# Fitting a nanobody to a mixed charged and nonpolar surface on DafA

This site on DafA, a protein from Desulfovibrionaceae, asks a binder to handle several kinds of chemistry at once. Leucine, isoleucine and tryptophan side chains lie among acidic groups, arginines and exposed backbone, and a nanobody must cover the nonpolar parts without leaving buried polar groups unpaired. Every structure and binding effect described here is computed, not measured.

Target sequence: MEIKHIVIAGSLPARSERLSLAQVQELTGLDSAVVGELIELGWITPERTTSEAFLFRSRDVYRLRKLDRIKRDFELPLLGASIVVDLLERIEYLEGKVNELHRLL

Starting nanobody: EVQLVESGGGLVQPGGSLTLSCAASGSISFVGTMAWYRQAPGKKRELVAGISFGGDTNYMDSVKGRFTISRDNAKNSVYLQMNSLRAEDTAVYYCAALGLVGGTYGRYWGQGTLVTVSS

In silico complex, binder last:
Amino acid sequence: MEIKHIVIAGSLPARSERLSLAQVQELTGLDSAVVGELIELGWITPERTTSEAFLFRSRDVYRLRKLDRIKRDFELPLLGASIVVDLLERIEYLEGKVNELHRLL
Amino acid sequence: EVQLVESGGGLVQPGGSLTLSCAASGSISFVGTMAWYRQAPGKKRELVAGISFGGDTNYMDSVKGRFTISRDNAKNSVYLQMNSLRAEDTAVYYCAALGLVGGTYGRYWGQGTLVTVSS
């Protein structure tokens, strides 16, 4: 039966949804120390509430999951994985620019 | 060396608008996440808005709907459009960027630009 699989895949938060640190840890498997280090680095910039809690968006979760996969798959330190994700985002951006230019030729 | 240079601060009346700009320059290989922070007198520096290289944005709750962060990746520049300004938006605004410089990845800060919202 595929109901568990479908429910898990469909339970990812909407892009505009506000997620607590606890929800982010559940969705990514990353501990709070790792997420905190990425915040201190400025790699992710969650909203800080008046009660000093962090609120994340669904896109932060997707970026954190990608970071976690790259870190594990390539056995990278946290900083190294964060650089790889940023470079992949740059590659995607540049490929989009190349495709745009090809349409104008 | 890497420099972040903010501009666009000034005095504005409540309800007014300002556009802040920040350019990252120098010997930098790429600029990743960029952000605007602010610090009012006697308060902690707080994140206002952030934007990843891919264009994903976050905002502090009190500025949502009024402020828009954007970036020009070709110029390594970040902007903050501030509309419907309020007295509580008065602060020094700082640009921050995460960048790769000579194989070292780190966060860089600008000197700050003052925004005063007063009638």

Numbering is sequential along each chain and follows no antibody scheme. In the starting model, the binder's CDR1 and CDR3 loops meet the target helix carrying Asp86, and CDR3 also covers target Leu41 and Trp43. CDR2 reaches target Thr45, Arg57 and Arg59. Each candidate is made from the best design so far and compared with it.

## 1. Serine 52 to threonine and tyrosine 105 to leucine

Mutating serine 52 to threonine and tyrosine 105 to leucine leaves predicted affinity about the same. In CDR2, position 52 only grazes the target with either side chain. In CDR3, Tyr105 rests on target Leu79 and Ile83 and hydrogen-bonds to Asp86, while leucine keeps only Ile83. Binder Leu98 loses target Leu41, but binder Thr33 picks up target Trp43 and Asp86, which may offset the losses. The starting design stays.

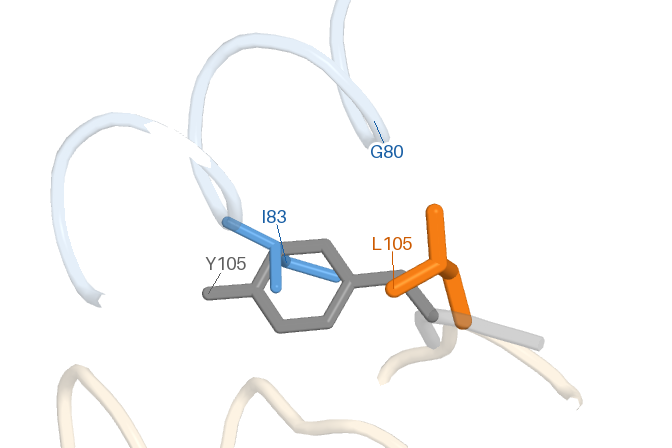
Tyrosine 105 to leucine near target Gly80 and Ile83, with the old binder laid onto the new pose, the old side chain gray, the new one orange and target residues blue. Here and below, any dashes link polar atoms that lie close in one sampled model; only those that persist from model to model count as bonds in the text.

## 2. Asparagine 58 to serine

Asparagine 58 to serine is disfavored by the calculation. This CDR2 asparagine hydrogen-bonds to target Asp60 and the Thr45 backbone while lying against Thr45 and Arg57. The variant has no reliable pose, so its contacts are unknown, but serine is plausibly too short to bridge the same partners.

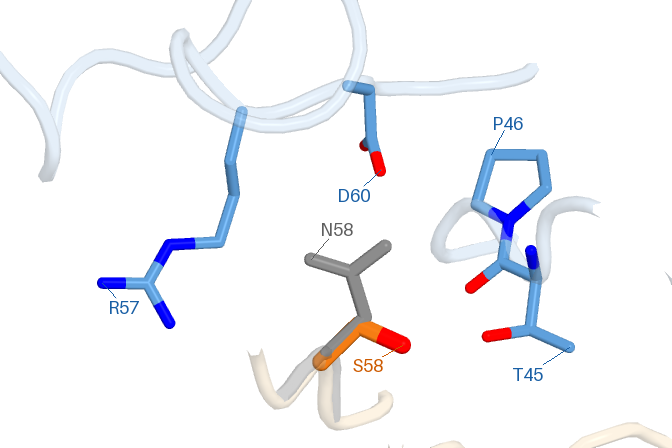
Asparagine 58 to serine, laid onto the earlier pose, with target Thr45, Arg57 and Asp60.

## 3. Arginine 107 to threonine

Arginine 107 to threonine comes out level in the prediction. The CDR3 arginine lies across target Leu41 and Gly42 and hydrogen-bonds to the Glu40 backbone. Threonine gives up that packing and bonds to the Leu41 backbone instead, apparently an adequate exchange here. Arg107 is retained.

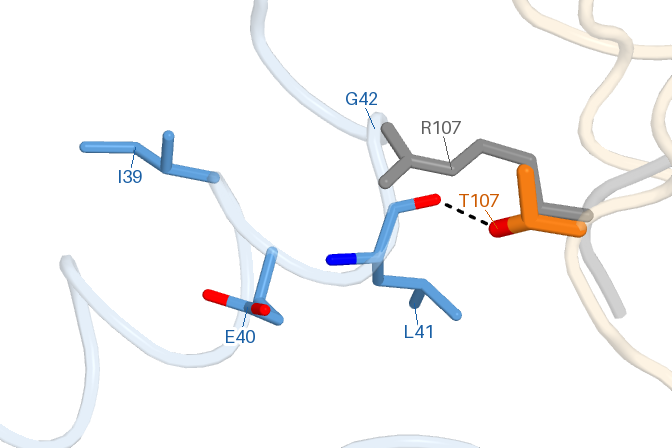
Arginine 107 to threonine beside target Glu40, Leu41 and Gly42.

## 4. Phenylalanine 30 to tyrosine

With phenylalanine 30 to tyrosine, predicted affinity is essentially unchanged. The CDR1 phenyl ring sits against target Asp86, Leu87 and Arg90. Tyrosine adds a hydrogen bond to the Asp86 backbone but loses Leu87, and binder Phe53 slips off target Glu89. The polar gain seems to balance the lost packing, and the mutation is not kept.

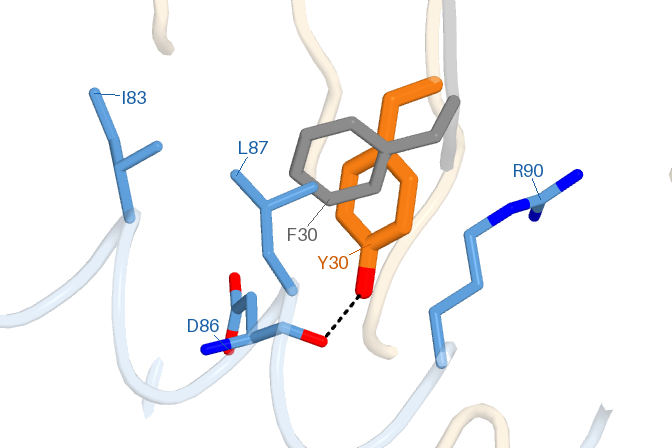
Phenylalanine 30 to tyrosine with target Asp86, Leu87 and Arg90.

## 5. Phenylalanine 30 to tyrosine and arginine 107 to tryptophan

Combining phenylalanine 30 to tyrosine with arginine 107 to tryptophan puts this candidate far behind in the prediction. It cannot be placed on the target with confidence. Since Tyr30 alone is neutral, suspicion falls on Trp107 or on the combination. A rigid indole may not fit where the flexible arginine runs along target Glu40, Leu41 and Gly42.

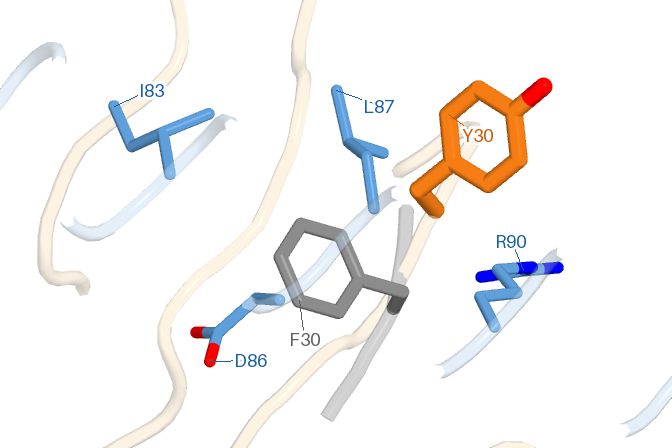
Phenylalanine 30 to tyrosine, one mutation of this pair, near target Ile83, Asp86, Leu87 and Arg90.

## 6. Leucine 98 to asparagine

Predicted affinity decreases on changing leucine 98 to asparagine. The CDR3 leucine nestles against target Leu41 and Trp43, and the variant yields no trustworthy pose. Asparagine is similar in size but polar, so the likely cost is stripping water from an amide beside side chains that offer it little in return.

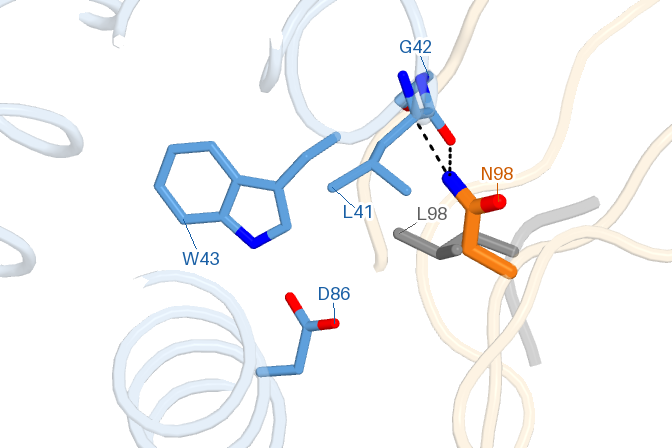
Leucine 98 to asparagine near target Leu41, Gly42 and Trp43.

## 7. Threonine 57 to alanine and asparagine 58 to glutamine

Threonine 57 to alanine together with asparagine 58 to glutamine is strongly favored by the calculation. Binder position 57 only brushes target Arg57 before and after, and Gln58 keeps the asparagine's target partners, Thr45, Arg57 and Asp60. The pose shifts, however: binder Thr33 gains packing with target Trp43 and hydrogen bonds to Asp86, while binder Leu98 leaves target Leu41.

The longer amide may hold its partners while letting the nanobody settle differently. Yet the same Thr33 contacts appear in candidate 1 without net benefit, so the contacts do not fully explain the gain, and neither mutation can be credited alone. Both are carried forward in the best design so far.

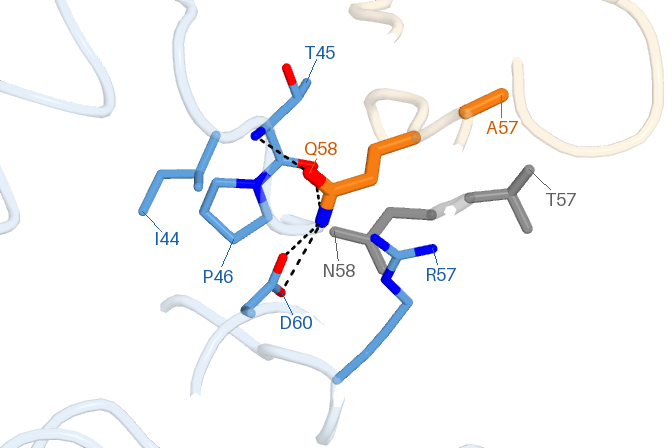
Threonine 57 to alanine and asparagine 58 to glutamine with target Thr45, Arg57 and Asp60.

## 8. Phenylalanine 30 to tryptophan and tyrosine 105 to valine

The candidate with phenylalanine 30 to tryptophan and tyrosine 105 to valine comes out behind in the prediction. Trp30 keeps the phenylalanine's contacts and also reaches target Ile83. Val105 holds target Leu79 and Ile83 but loses Gly80, and binder Arg107 gains a hydrogen bond to the target's Leu41 backbone. These contacts reveal no clear cause. The indole may crowd the helix, or valine may cover too little of it.

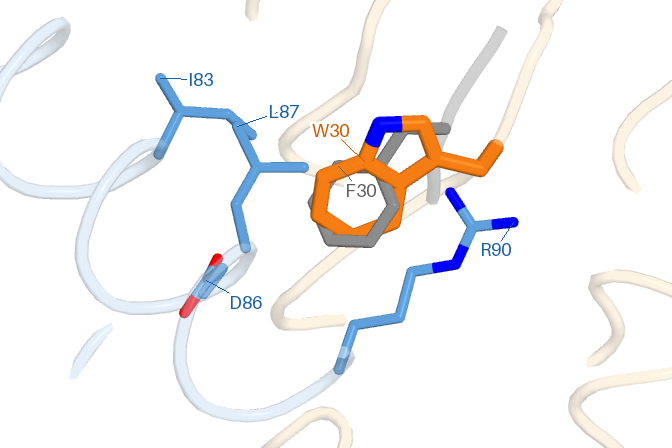
Phenylalanine 30 to tryptophan with target Ile83, Asp86, Leu87 and Arg90.

## 9. Threonine 33 to arginine

Predicted affinity increases with threonine 33 to arginine. This CDR1 position gives up target Trp43 and Asp86 and hydrogen-bonds to Thr45, despite approaching the like charges of target Arg57 and Arg63. The pose shifts again. Binder Gln58 adds a hydrogen bond to target Thr45, and framework Lys44 and Asp61 form salt bridges with target Glu52 and Arg18, respectively. Binder Tyr37 loses its bonds to the target backbone from Glu40 to Gly42. The new polar network appears to outweigh both that loss and the repulsion, and Arg33 joins the best design so far.

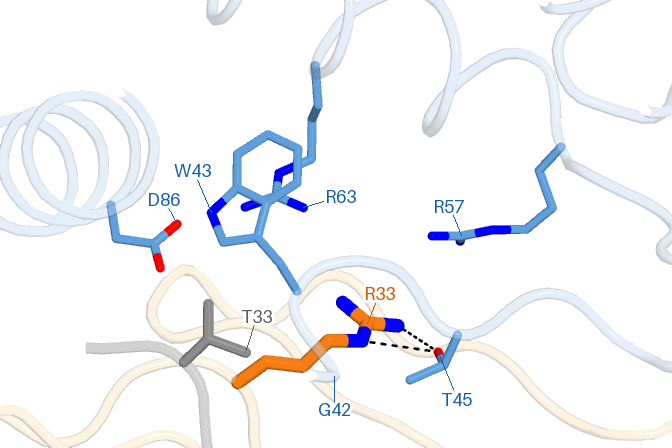
Threonine 33 to arginine among target Trp43, Thr45, Arg57, Arg63 and Asp86.

## 10. Arginine 107 to tyrosine

Arginine 107 to tyrosine is heavily disfavored by the calculation. No dependable pose shows what replaces the arginine's bond to the target's Glu40 backbone or its packing on Leu41 and Gly42. Taken with candidate 5, the result suggests that this stretch of the target accommodates aromatic rings poorly.

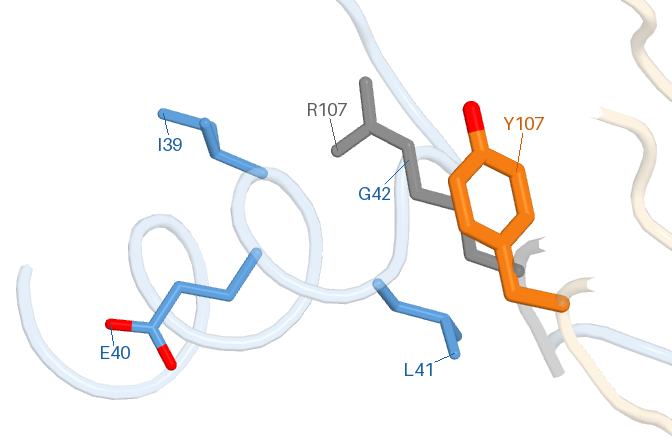
Arginine 107 to tyrosine beside target Ile39 through Gly42.

## 11. Glutamine 58 to tryptophan and tyrosine 105 to arginine

Predicted affinity decreases sharply with glutamine 58 to tryptophan and tyrosine 105 to arginine. The variant's placement is uncertain, and either mutation could be responsible. Tryptophan lacks the amide that hydrogen-bonds to target Thr45. Arginine might pair with target Asp86, but it would also put a charge where the tyrosine ring covers Leu79 and Ile83.

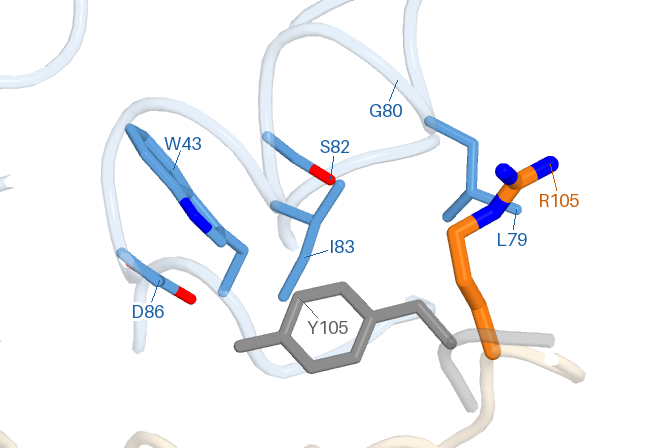
Tyrosine 105 to arginine, laid onto the earlier pose, with target Leu79, Ile83 and Asp86.

## 12. Phenylalanine 30 to proline

Phenylalanine 30 to proline falls behind in the prediction. Where the aromatic ring spans target Asp86, Leu87 and Arg90, proline hardly reaches Arg90. Binder Tyr105 also stops packing against target Asp86, although binder Phe53 gains target Leu94. Reduced coverage of the helix is the probable cause.

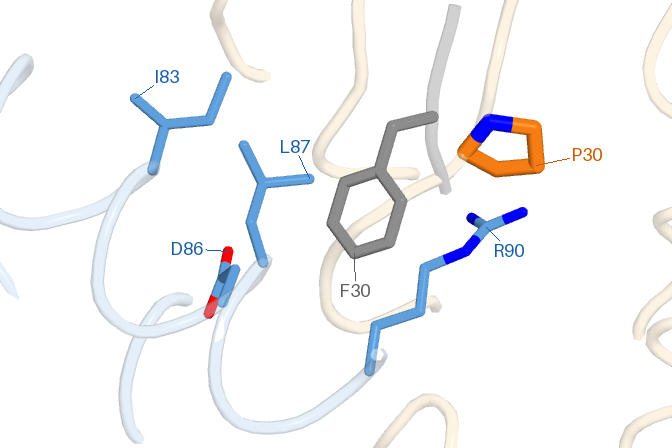
Phenylalanine 30 to proline facing target Asp86, Leu87 and Arg90.

## 13. Arginine 33 to isoleucine and serine 52 to aspartate

The calculation strongly disfavors arginine 33 to isoleucine combined with serine 52 to aspartate. Ile33 leans on target Trp43 but loses the hydrogen bond to Thr45. Asp52 trades serine's hydrogen bond with target Glu89 for a salt bridge with Arg59. Losing the Thr45 bond, or placing a carboxylate near Glu89, may outweigh the new contacts, but the two effects cannot be separated.

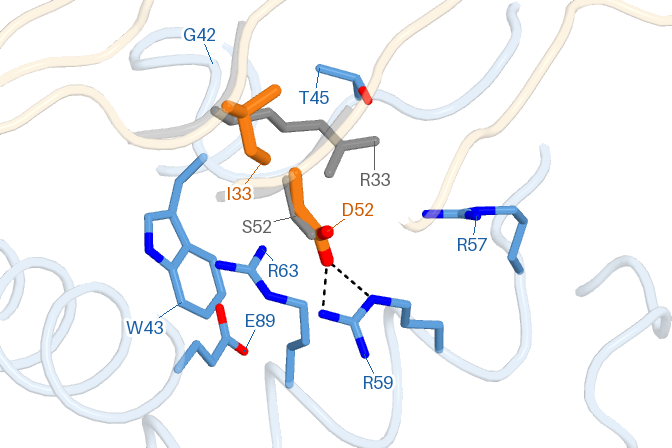
Arginine 33 to isoleucine and serine 52 to aspartate with target Trp43, Thr45, Arg59 and Glu89.

## 14. Aspartate 56 to threonine

Aspartate 56 to threonine brings a large decrease in predicted affinity. The CDR2 aspartate forms salt bridges with target Arg57 and Arg59. Threonine still touches Arg59 but has no charge to pair with it, and binder Gln58 loses its bond to the target's Thr45 backbone. The carboxylate probably both balances the arginines and helps position the loop.

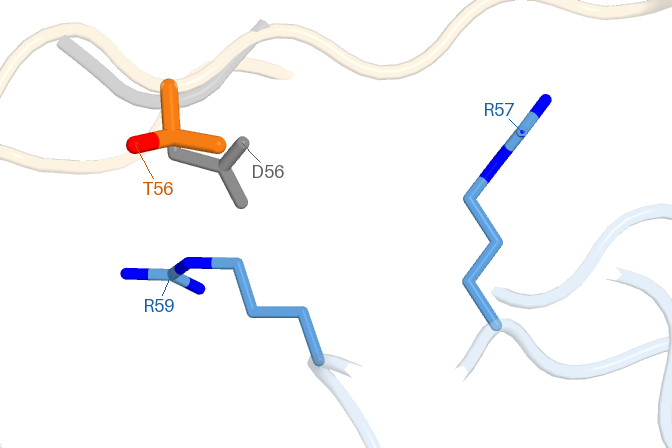
Aspartate 56 to threonine with target Arg57 and Arg59.

## 15. Arginine 107 to valine

Arginine 107 to valine comes out far behind in the prediction. Valine makes only glancing contact with target Leu41, and its side chain cannot replace the hydrogen bond to the Glu40 backbone. The similarly shaped threonine in candidate 3 does bond to the backbone and is tolerated. That points to a need for a hydrogen-bonding side chain that fits, although the two candidates have different parent designs.

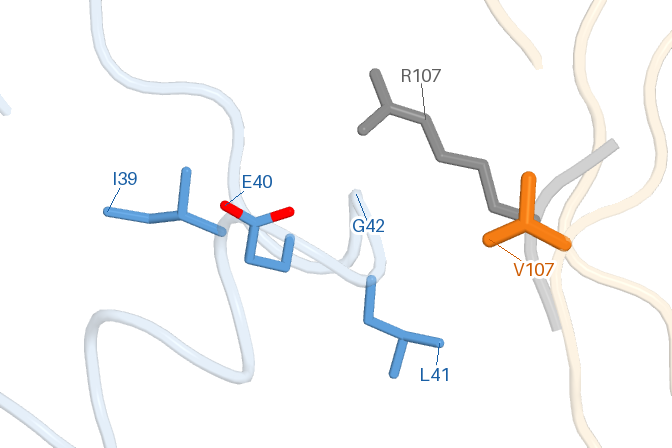
Arginine 107 to valine near target Glu40, Leu41 and Gly42.

## 16. Aspartate 56 to tryptophan

Aspartate 56 to tryptophan is disfavored by a wide margin in the calculation. The indole rests against target Arg59, but the salt bridges with Arg57 and Arg59 vanish, as does the bond from binder Gln58 to the target's Thr45 backbone. A small and a large neutral replacement show the same losses, suggesting that charge matters more than size here.

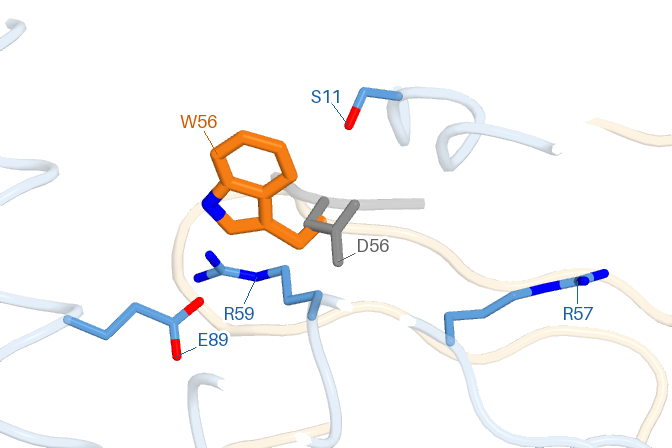
Aspartate 56 to tryptophan with target Ser11, Arg57, Arg59 and Glu89.

## 17. Glycine 32 to proline

Glycine 32 to proline comes out ahead in the prediction. The CDR1 glycine has no lasting contact with the target, whereas proline presses against target Asp86. Binder Arg33 now packs against target Thr45 and is no longer close to Arg63, and binder Tyr105 reaches target Leu41, though binder Lys44 nears the like charge of target Arg48. Proline also restricts the backbone, which may lower the cost of ordering the loop. The mutation is kept.

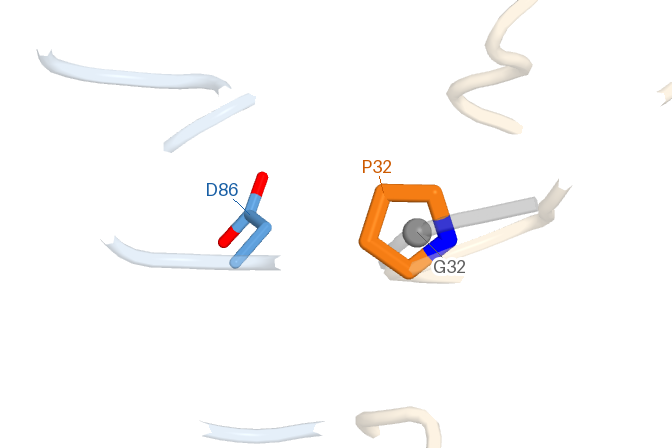
Glycine 32 to proline beside target Asp86.

## The final design and what the site asks for

Candidate 17 is the best overall, with predicted affinity far above that of the start. It carries glycine 32 to proline, threonine 33 to arginine, threonine 57 to alanine and asparagine 58 to glutamine, and its interface is modelled with confidence.

Final sequence: EVQLVESGGGLVQPGGSLTLSCAASGSISFVPRMAWYRQAPGKKRELVAGISFGGDAQYMDSVKGRFTISRDNAKNSVYLQMNSLRAEDTAVYYCAALGLVGGTYGRYWGQGTLVTVSS

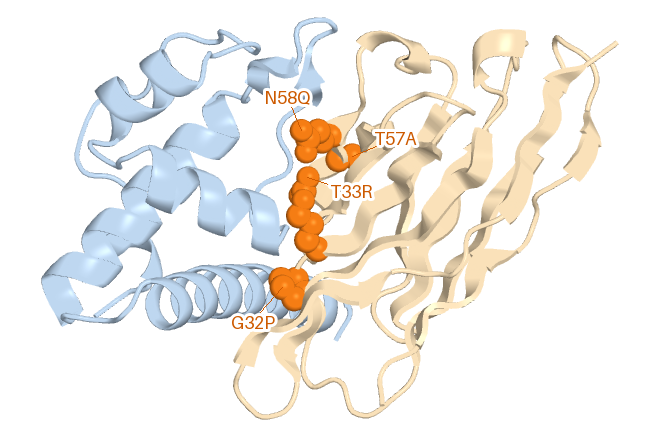
The whole final complex, with the target pale blue, the binder pale orange and side chains that differ from the start as orange spheres.

On the polar part of the site, the predictions favor a negative charge at binder position 56, facing target Arg57 and Arg59. They favor an amide at 58 and arginine at 33, both hydrogen-bonding to target Thr45, although the advantage of Gln58 is seen only together with Ala57. Framework Lys44 and Asp61 add modelled salt bridges that no candidate tests directly.

Against the target helices, the predictions favor a phenylalanine-sized ring at binder position 30, proline at 32 and nonpolar leucine at 98 over target Leu41 and Trp43. Binder Tyr105 combines broad packing with a hydrogen bond to target Asp86, but it is never mutated alone, and leucine is tolerated in an early pair. Position 107 appears to need a nonaromatic side chain that can hydrogen-bond to the target backbone: arginine, or threonine in the starting background.

The predictions argue against neutralizing binder position 56, shortening 58 to serine, replacing the ring at 30 with proline, making 98 polar, or putting valine or an aromatic ring at 107.